User: The target is a cyclic nucleotide-binding domain-containing protein from Myxococcota: MISTVERVLFLKGVDFFTEIPSELLVSVARLAVEERFDTGAVVLREGDEGDCLYLVVEGRVAVVFEGREVAHLGPKECIGEMSLLDAEPRSATVVASDPTLCLRVDREPFHDLLAEHPELARGLISVLSRRLRTMLRDQRQTLV

The starting minibinder is: MISPEMRDRFRRLFRIADYFLRDLRRRYRRRRSAGIARLYRIVKALKRKFQRKFARLLRSSSDDSEEVADEFEEALLSILAAIDNVD

In silico complex, binder last:
């Protein structure tokens, strides 16, 4: 079982949480639940309600879209974080490629934390803003 | 007598304290801040304190090991927050 302080150190290395103060990461770490997936287990299914995110601690997952593996995610990568924020259905299926350990953060406790701590929301906005600028730069390079 | 699981928990907590000491030493080499030096001494003193408490738990039939581990972990969390704010 991963200790709270180990979870906080892990969360500090996850891109989605990079702008979040450590004292709030303690709260996120305490909400998280360990979940293990055997090889071949479905972590997220396309079209399902987005009720949690997963953080890969160990192992590897594959993102499957239209029957094809389109991406692989490993340690310190986040799965399903957008559904937590916008409540949209899962946009792809995610399957464990290896035996995988995740930390699961449920939507409702996370939303309660957002309501209590506006600085958490500001941190997430900063991360999303950076991601958007990166995507726009990459898209421009592709179109040119 | 401490369970193997609790011994592993203490081992991990000590490894985290050692990680903080290495991180603070690295930061001090880049910037020779009195605040960084003080945090280093605090973590070192904390590590010694819990090494002594752990040694007593290994000799004792007392069942306080979880409380001691919780105390150590809370102290490490406080240090982590302090490290974030040290300039």
């Amino acid at each position: 079982m991963i200790s709270t302080v180990e979870r906080v150190l892990f969360l500090k290395g996850v891109d989605f949480f990079t702008e979040i103060p450590s004292e709030l990461l303690v709260s996120v770490a305490r909400l998280a639940v360990e979940e293990r997936f055997d090889t071949g287990a479905v972590v997220l299914r396309e079209g399902d309600e987005g009720d949690c995110l997963y953080l890969v601690v160990e192992g590897r997952v594959a993102v499957v879209f239209e029957g094809r593996e389109v991406a692989h995610l490993g340690p310190k990568e986040c799965i399903g974080e957008m559904s937590l924020l916008d409540a949209e259905p899962r946009s792809a299926t995610v399957v464990a490629s290896d035996p995988t350990l995740c930390l699961r953060v449920d939507r409702e406790p996370f939303h309660d934390l957002l309501a209590e701590h506006p600085e958490l929301a500001r941190g997430l906005i900063s991360v999303l803003s950076r991601r958007l600028r990166t995507m726009l730069r990459d898209q421009r390079q592709t179109l040119v | 007598m401490i369970s193997p699981e609790m011994r592993d928990r203490f081992r991990r907590l000590f490894r985290i304290a050692d990680y903080f000491l290495r991180d603070l030493r690295r930061r001090y080499r880049r910037r020779r801040s009195a605040g960084i030096a003080r945090l280093y001494r605090i973590v070192k003193a904390l590590k010694r304190k819990f090494q002594r408490k752990f040694a007593r738990l290994l000799r004792s039939s007392s069942d306080d090991s979880e409380e001691v581990a919780d105390e150590f972990e809370e102290a490490l969390l406080s240090i982590l927050a302090a490290i974030d704010n040290v300039d």

Where do they meet?

Expert: Binder helices 1 and 3 sit against the target's N-terminal stretch, Met1 to Lys12, and a helical patch including Ser22, Val26 and Arg30. The site mixes hydrophobic side chains with polar and charged ones. Every structure and every verdict on binding here is computed, not measured.

User: Taking the start as the incumbent, the best design so far, what does changing binder glutamate 73 to leucine do?

Expert: It is predicted to weaken binding greatly. On helix 3, Glu73 hydrogen-bonds to target Ser3 and the backbone of Thr4 and Val5. Leucine's side chain cannot make these bonds, which may be why the design has no reliable placement.

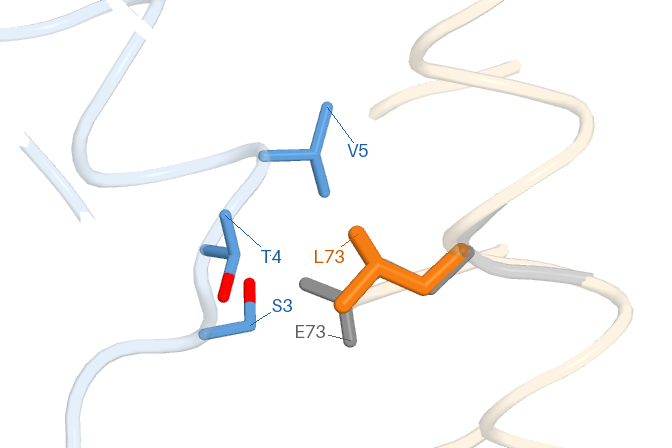
Glutamate 73 (gray) to leucine (orange), overlaid on the earlier pose, with target Ser3, Thr4 and Val5 in blue. The close-ups each come from a single predicted structure, whose polar contacts are dashed; the text follows the consensus of the predictions, so the two can differ.

User: What about leucine 80 to serine?

Expert: This design is a far poorer predicted binder. Leu80, on helix 3, rests against target Val8, Leu9 and Lys12. Small, polar serine probably leaves that hydrophobic surface uncovered, though its pose is uncertain.

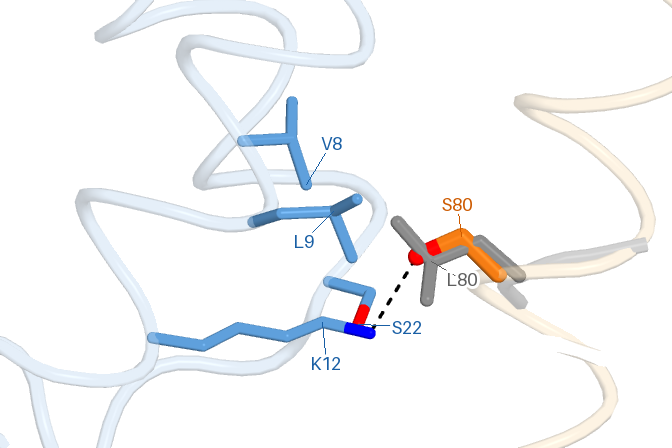
Leucine 80 to serine, with target Val8, Leu9, Lys12 and Ser22.

User: And aspartate 84 to glutamine?

Expert: The modelled interaction gets much weaker. Asp84, further along helix 3, forms a salt bridge with target Lys12 and a hydrogen bond with Ser22. Glutamine gives no dependable pose, perhaps because it is longer and uncharged.

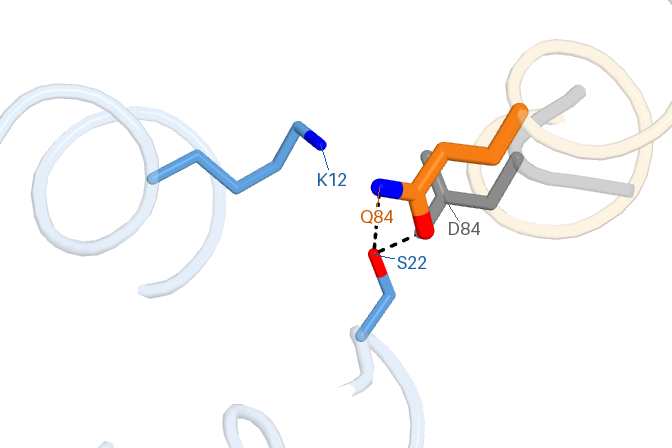
Aspartate 84 to glutamine, with target Lys12 and Ser22.

User: How does arginine 12 to leucine fare?

Expert: It is predicted to impair binding severely. From helix 1, Arg12 forms a salt bridge with target Glu6 and hydrogen-bonds to the Met1 backbone. Leucine can do neither, but the complex is too uncertain to establish that as the cause.

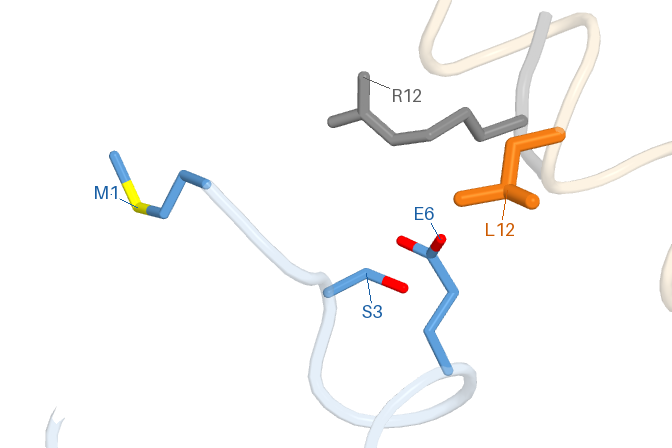
Arginine 12 to leucine, with target Met1, Ser3 and Glu6.

User: What happens with leucine 77 to methionine?

Expert: The result is a much poorer predicted binder, so the start remains the incumbent. Leu77, on helix 3, nestles against target Thr4, Val5 and Val26. Methionine yields no convincing arrangement; its longer, unbranched chain may fit this spot badly.

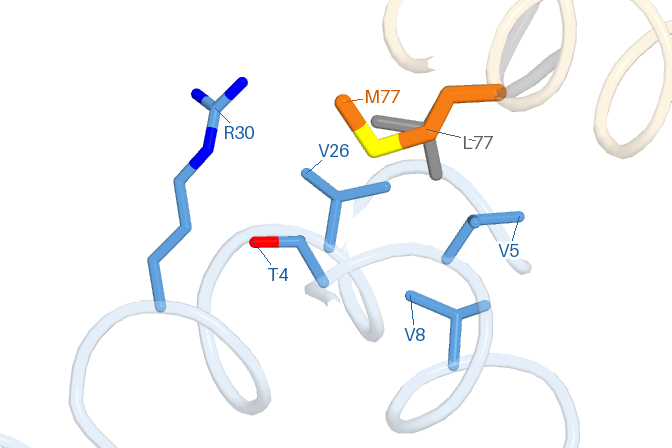
Leucine 77 to methionine, with target Thr4, Val5, Val8, Val26 and Arg30.

User: And alanine 81 to valine?

Expert: This replacement is predicted to strengthen binding, and the design becomes the incumbent. Ala81, on helix 3, only grazes target Ser22, whereas valine presses against Ser22 and Glu23, its extra methyl groups plausibly filling a gap. Binder Asp84 also settles against Ser22, although Leu77 loses contact with target Val26, and Leu80 with target Lys12.

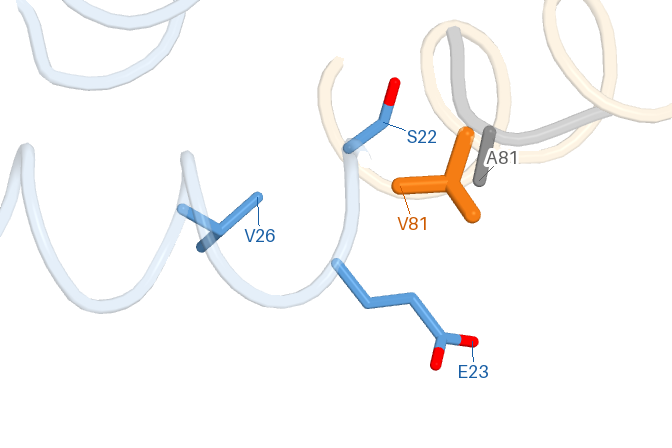
Alanine 81 to valine, with target Ser22, Glu23 and Val26.

User: What does leucine 76 to isoleucine do?

Expert: The modelled interaction gets weaker, so Leu76 stays. Isoleucine makes fuller contact from helix 3 with target Val5, which leucine only brushes. However, binder Arg12 loses its hydrogen bond to target Met1, and binder Ile16 its contact with target Glu6. Branching nearer the backbone may nudge helix 1 out of position.

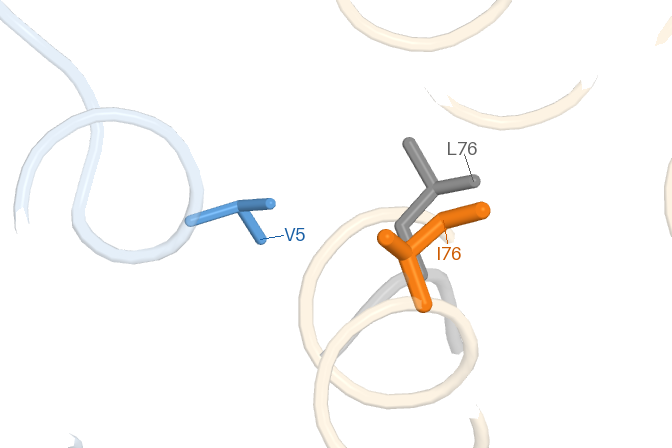
Leucine 76 to isoleucine, with target Val5.

User: How about arginine 12 to isoleucine?

Expert: Predicted binding is about the same, and the incumbent stands. Isoleucine still touches target Glu6 but gives up the salt bridge and the bond to Met1, so these seem dispensable here. The contacts do not explain why leucine fares so differently, though that design also lacks Val81.

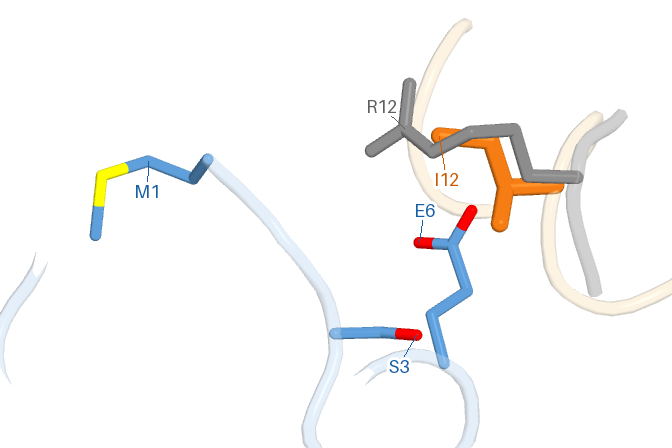
Arginine 12 to isoleucine, with target Met1, Ser3 and Glu6.

User: And leucine 77 to isoleucine?

Expert: The modelled interaction hardly changes, so Leu77 is kept. Isoleucine retains the contacts with target Thr4 and Val5 and adds Val26. A branched side chain of leucine's size seems to suit this position better than methionine does.

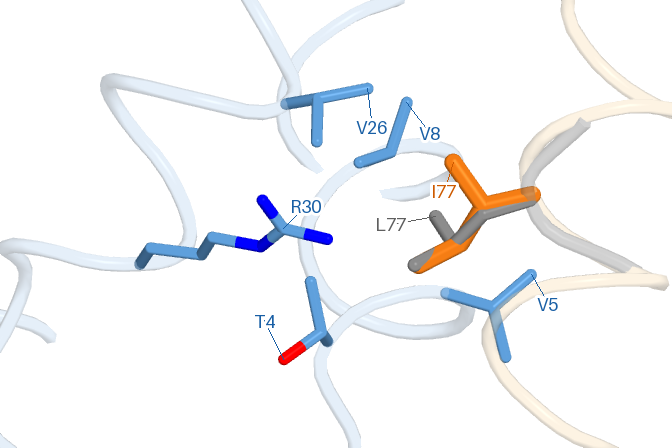
Leucine 77 to isoleucine, with target Thr4, Val5, Val8, Val26 and Arg30.

User: What comes of arginine 9 to tyrosine?

Expert: This design is a better predicted binder and takes over as the incumbent. Arg9, on helix 1, has no lasting contact with the target, while tyrosine lies against target Ser3. The ring probably offers a firmer surface than flexible arginine, extending the interface.

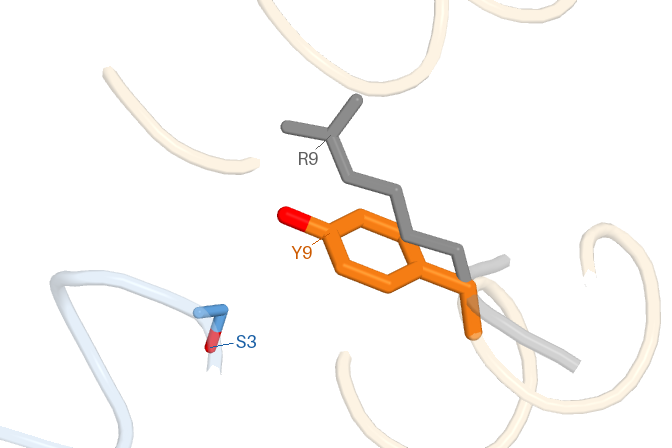
Arginine 9 to tyrosine, with target Ser3.

User: What about glutamate 73 to aspartate?

Expert: It is predicted to improve binding, and joins Val81 and Tyr9 in the incumbent. Aspartate keeps the hydrogen bonds to the backbone of target Thr4 and Val5 and adds one to Thr4 itself, while no longer leaning on Val5. Binder Leu77 also reaches target Val8. Backbone NH groups at the start of a helix welcome a carboxylate, and the shorter side chain may draw the binder closer there.

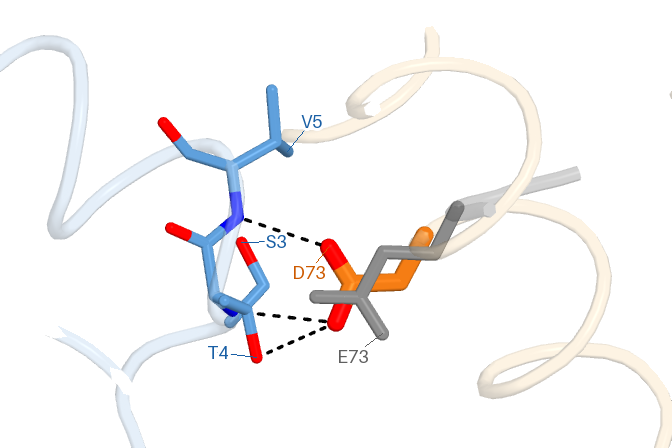
Glutamate 73 to aspartate, with target Ser3, Thr4 and Val5.

User: And isoleucine 16 to valine?

Expert: It is a comparable predicted binder, so Ile16 stays. From helix 1, isoleucine touches target Val5, Glu6 and Leu9. Valine loses only Glu6, suggesting that the hydrophobic partners matter more.

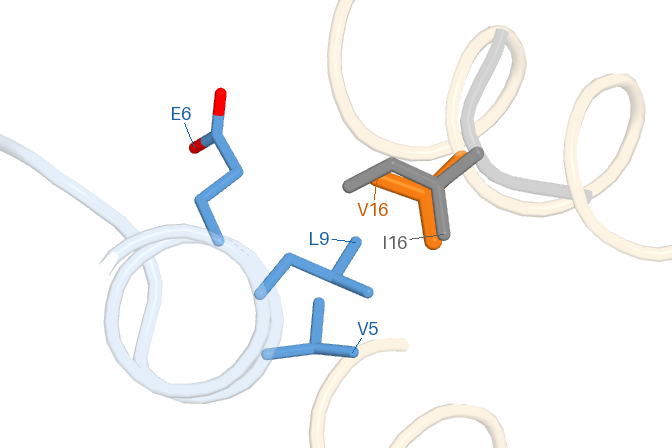
Isoleucine 16 to valine, with target Val5, Glu6 and Leu9.

User: How does lysine 44 to alanine fare?

Expert: Predicted binding is essentially unchanged, and the replacement is not kept. Neither residue engages the target steadily from helix 2, so there is presumably little to gain or lose.

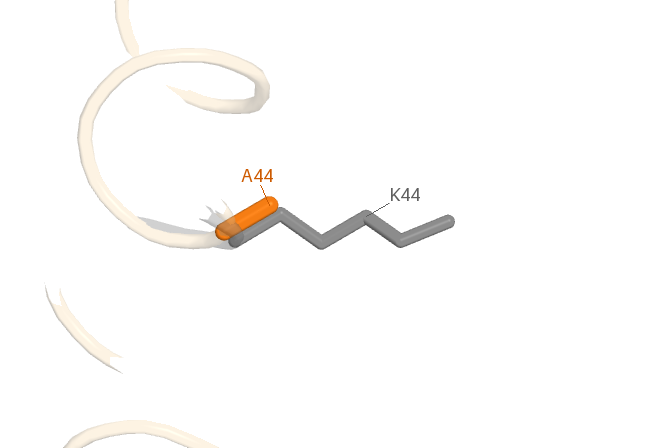
Lysine 44 to alanine, with no target residue near enough to draw.

User: What does aspartate 70 to glycine do?

Expert: The modelled interaction stays about as strong, leaving the incumbent in place. This helix 3 position has no persistent target contact either way. Glycine can loosen a helix, and binder Val81 loses touch with target Ser22, but at no evident cost.

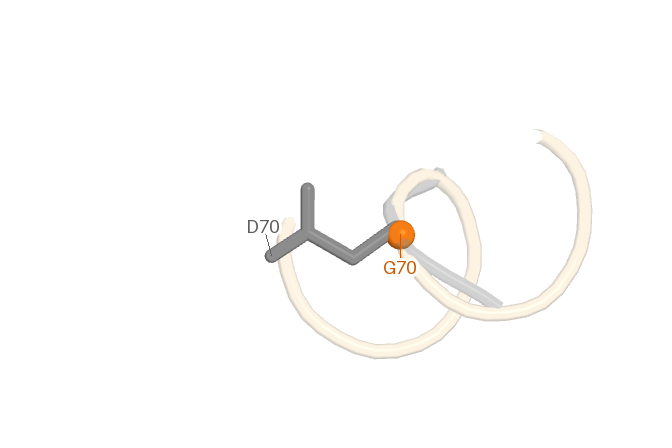
Aspartate 70 to glycine, with no target residue in drawing range.

User: And aspartate 87 to glutamine?

Expert: It makes little difference to predicted binding, so Asp87 remains. In the binder's terminal loop, neither side chain holds on to the target, which is probably why the charge is expendable.

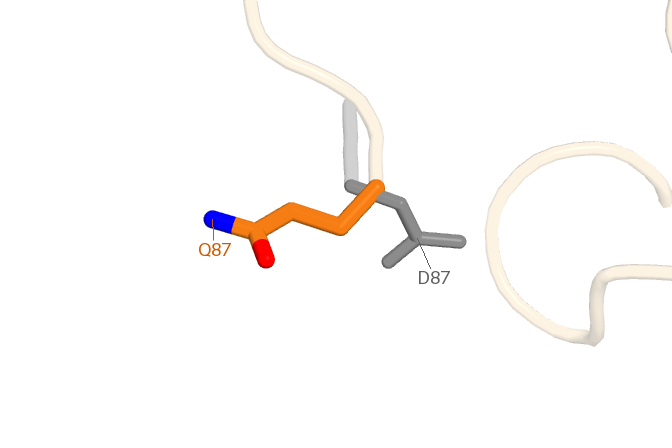
Aspartate 87 to glutamine, with no target residue close enough to show.

User: What happens with arginine 12 to tyrosine?

Expert: This replacement is predicted to weaken binding and is dropped. Tyrosine loses the bond to target Met1 and the salt bridge, and scarcely reaches Glu6. Since isoleucine does without both bonds, the ring's fit may be the problem.

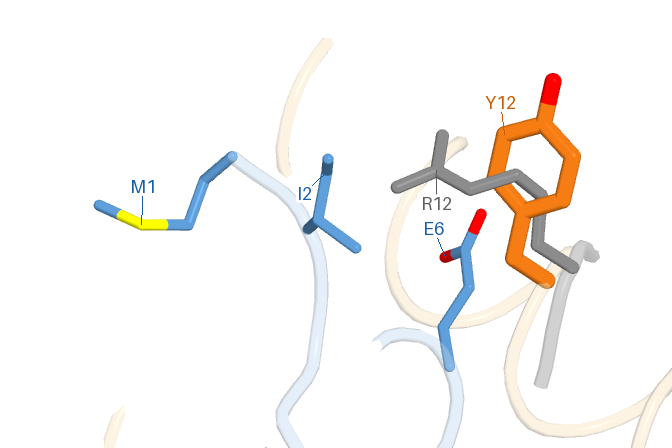
Arginine 12 to tyrosine, with target Met1, Ile2 and Glu6.

User: Which design is best overall?

Expert: The incumbent, combining alanine 81 to valine, arginine 9 to tyrosine and glutamate 73 to aspartate, is a far better predicted binder than the start, with a confidently modelled interface. Its sequence is: MISPEMRDYFRRLFRIADYFLRDLRRRYRRRRSAGIARLYRIVKALKRKFQRKFARLLRSSSDDSEEVADEFDEALLSILVAIDNVD

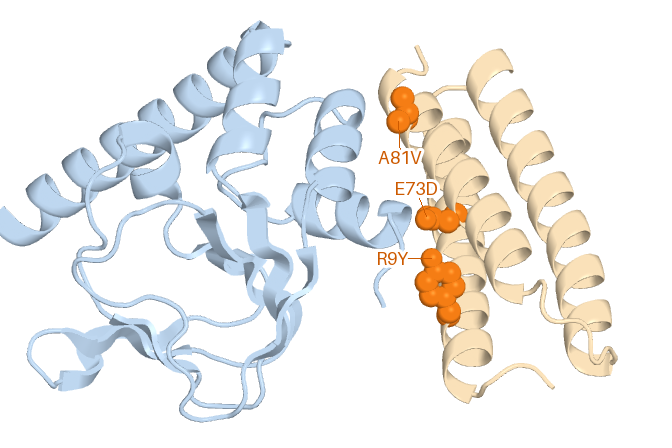
The final complex, with the target pale blue, the binder pale orange and side chains that differ from the start as orange spheres.

User: What does this target want from a binder?

Expert: The predictions favor a hydrophobic face on helix 3 with a carboxylate at each end: Asp73 for the target's Thr4 and Val5 backbone, and Asp84 for its Lys12 and Ser22. Between them, Leu76, leucine or isoleucine at 77, and Leu80 cover target Val5, Val8, Leu9 and Val26, while Val81 meets target Ser22 and Glu23. Binder Glu74 pairs with target Arg30, and Asn85 hydrogen-bonds to target Glu23, though no replacement tests either.

On helix 1, they favor tyrosine at 9, arginine or isoleucine at 12, and isoleucine or valine at 16. They disfavor leucine at 73, glutamine at 84, serine at 80, methionine at 77, isoleucine at 76, and leucine or tyrosine at 12. Shape appears to matter alongside chemistry, since even exchanging one hydrophobic side chain for another can weaken predicted binding.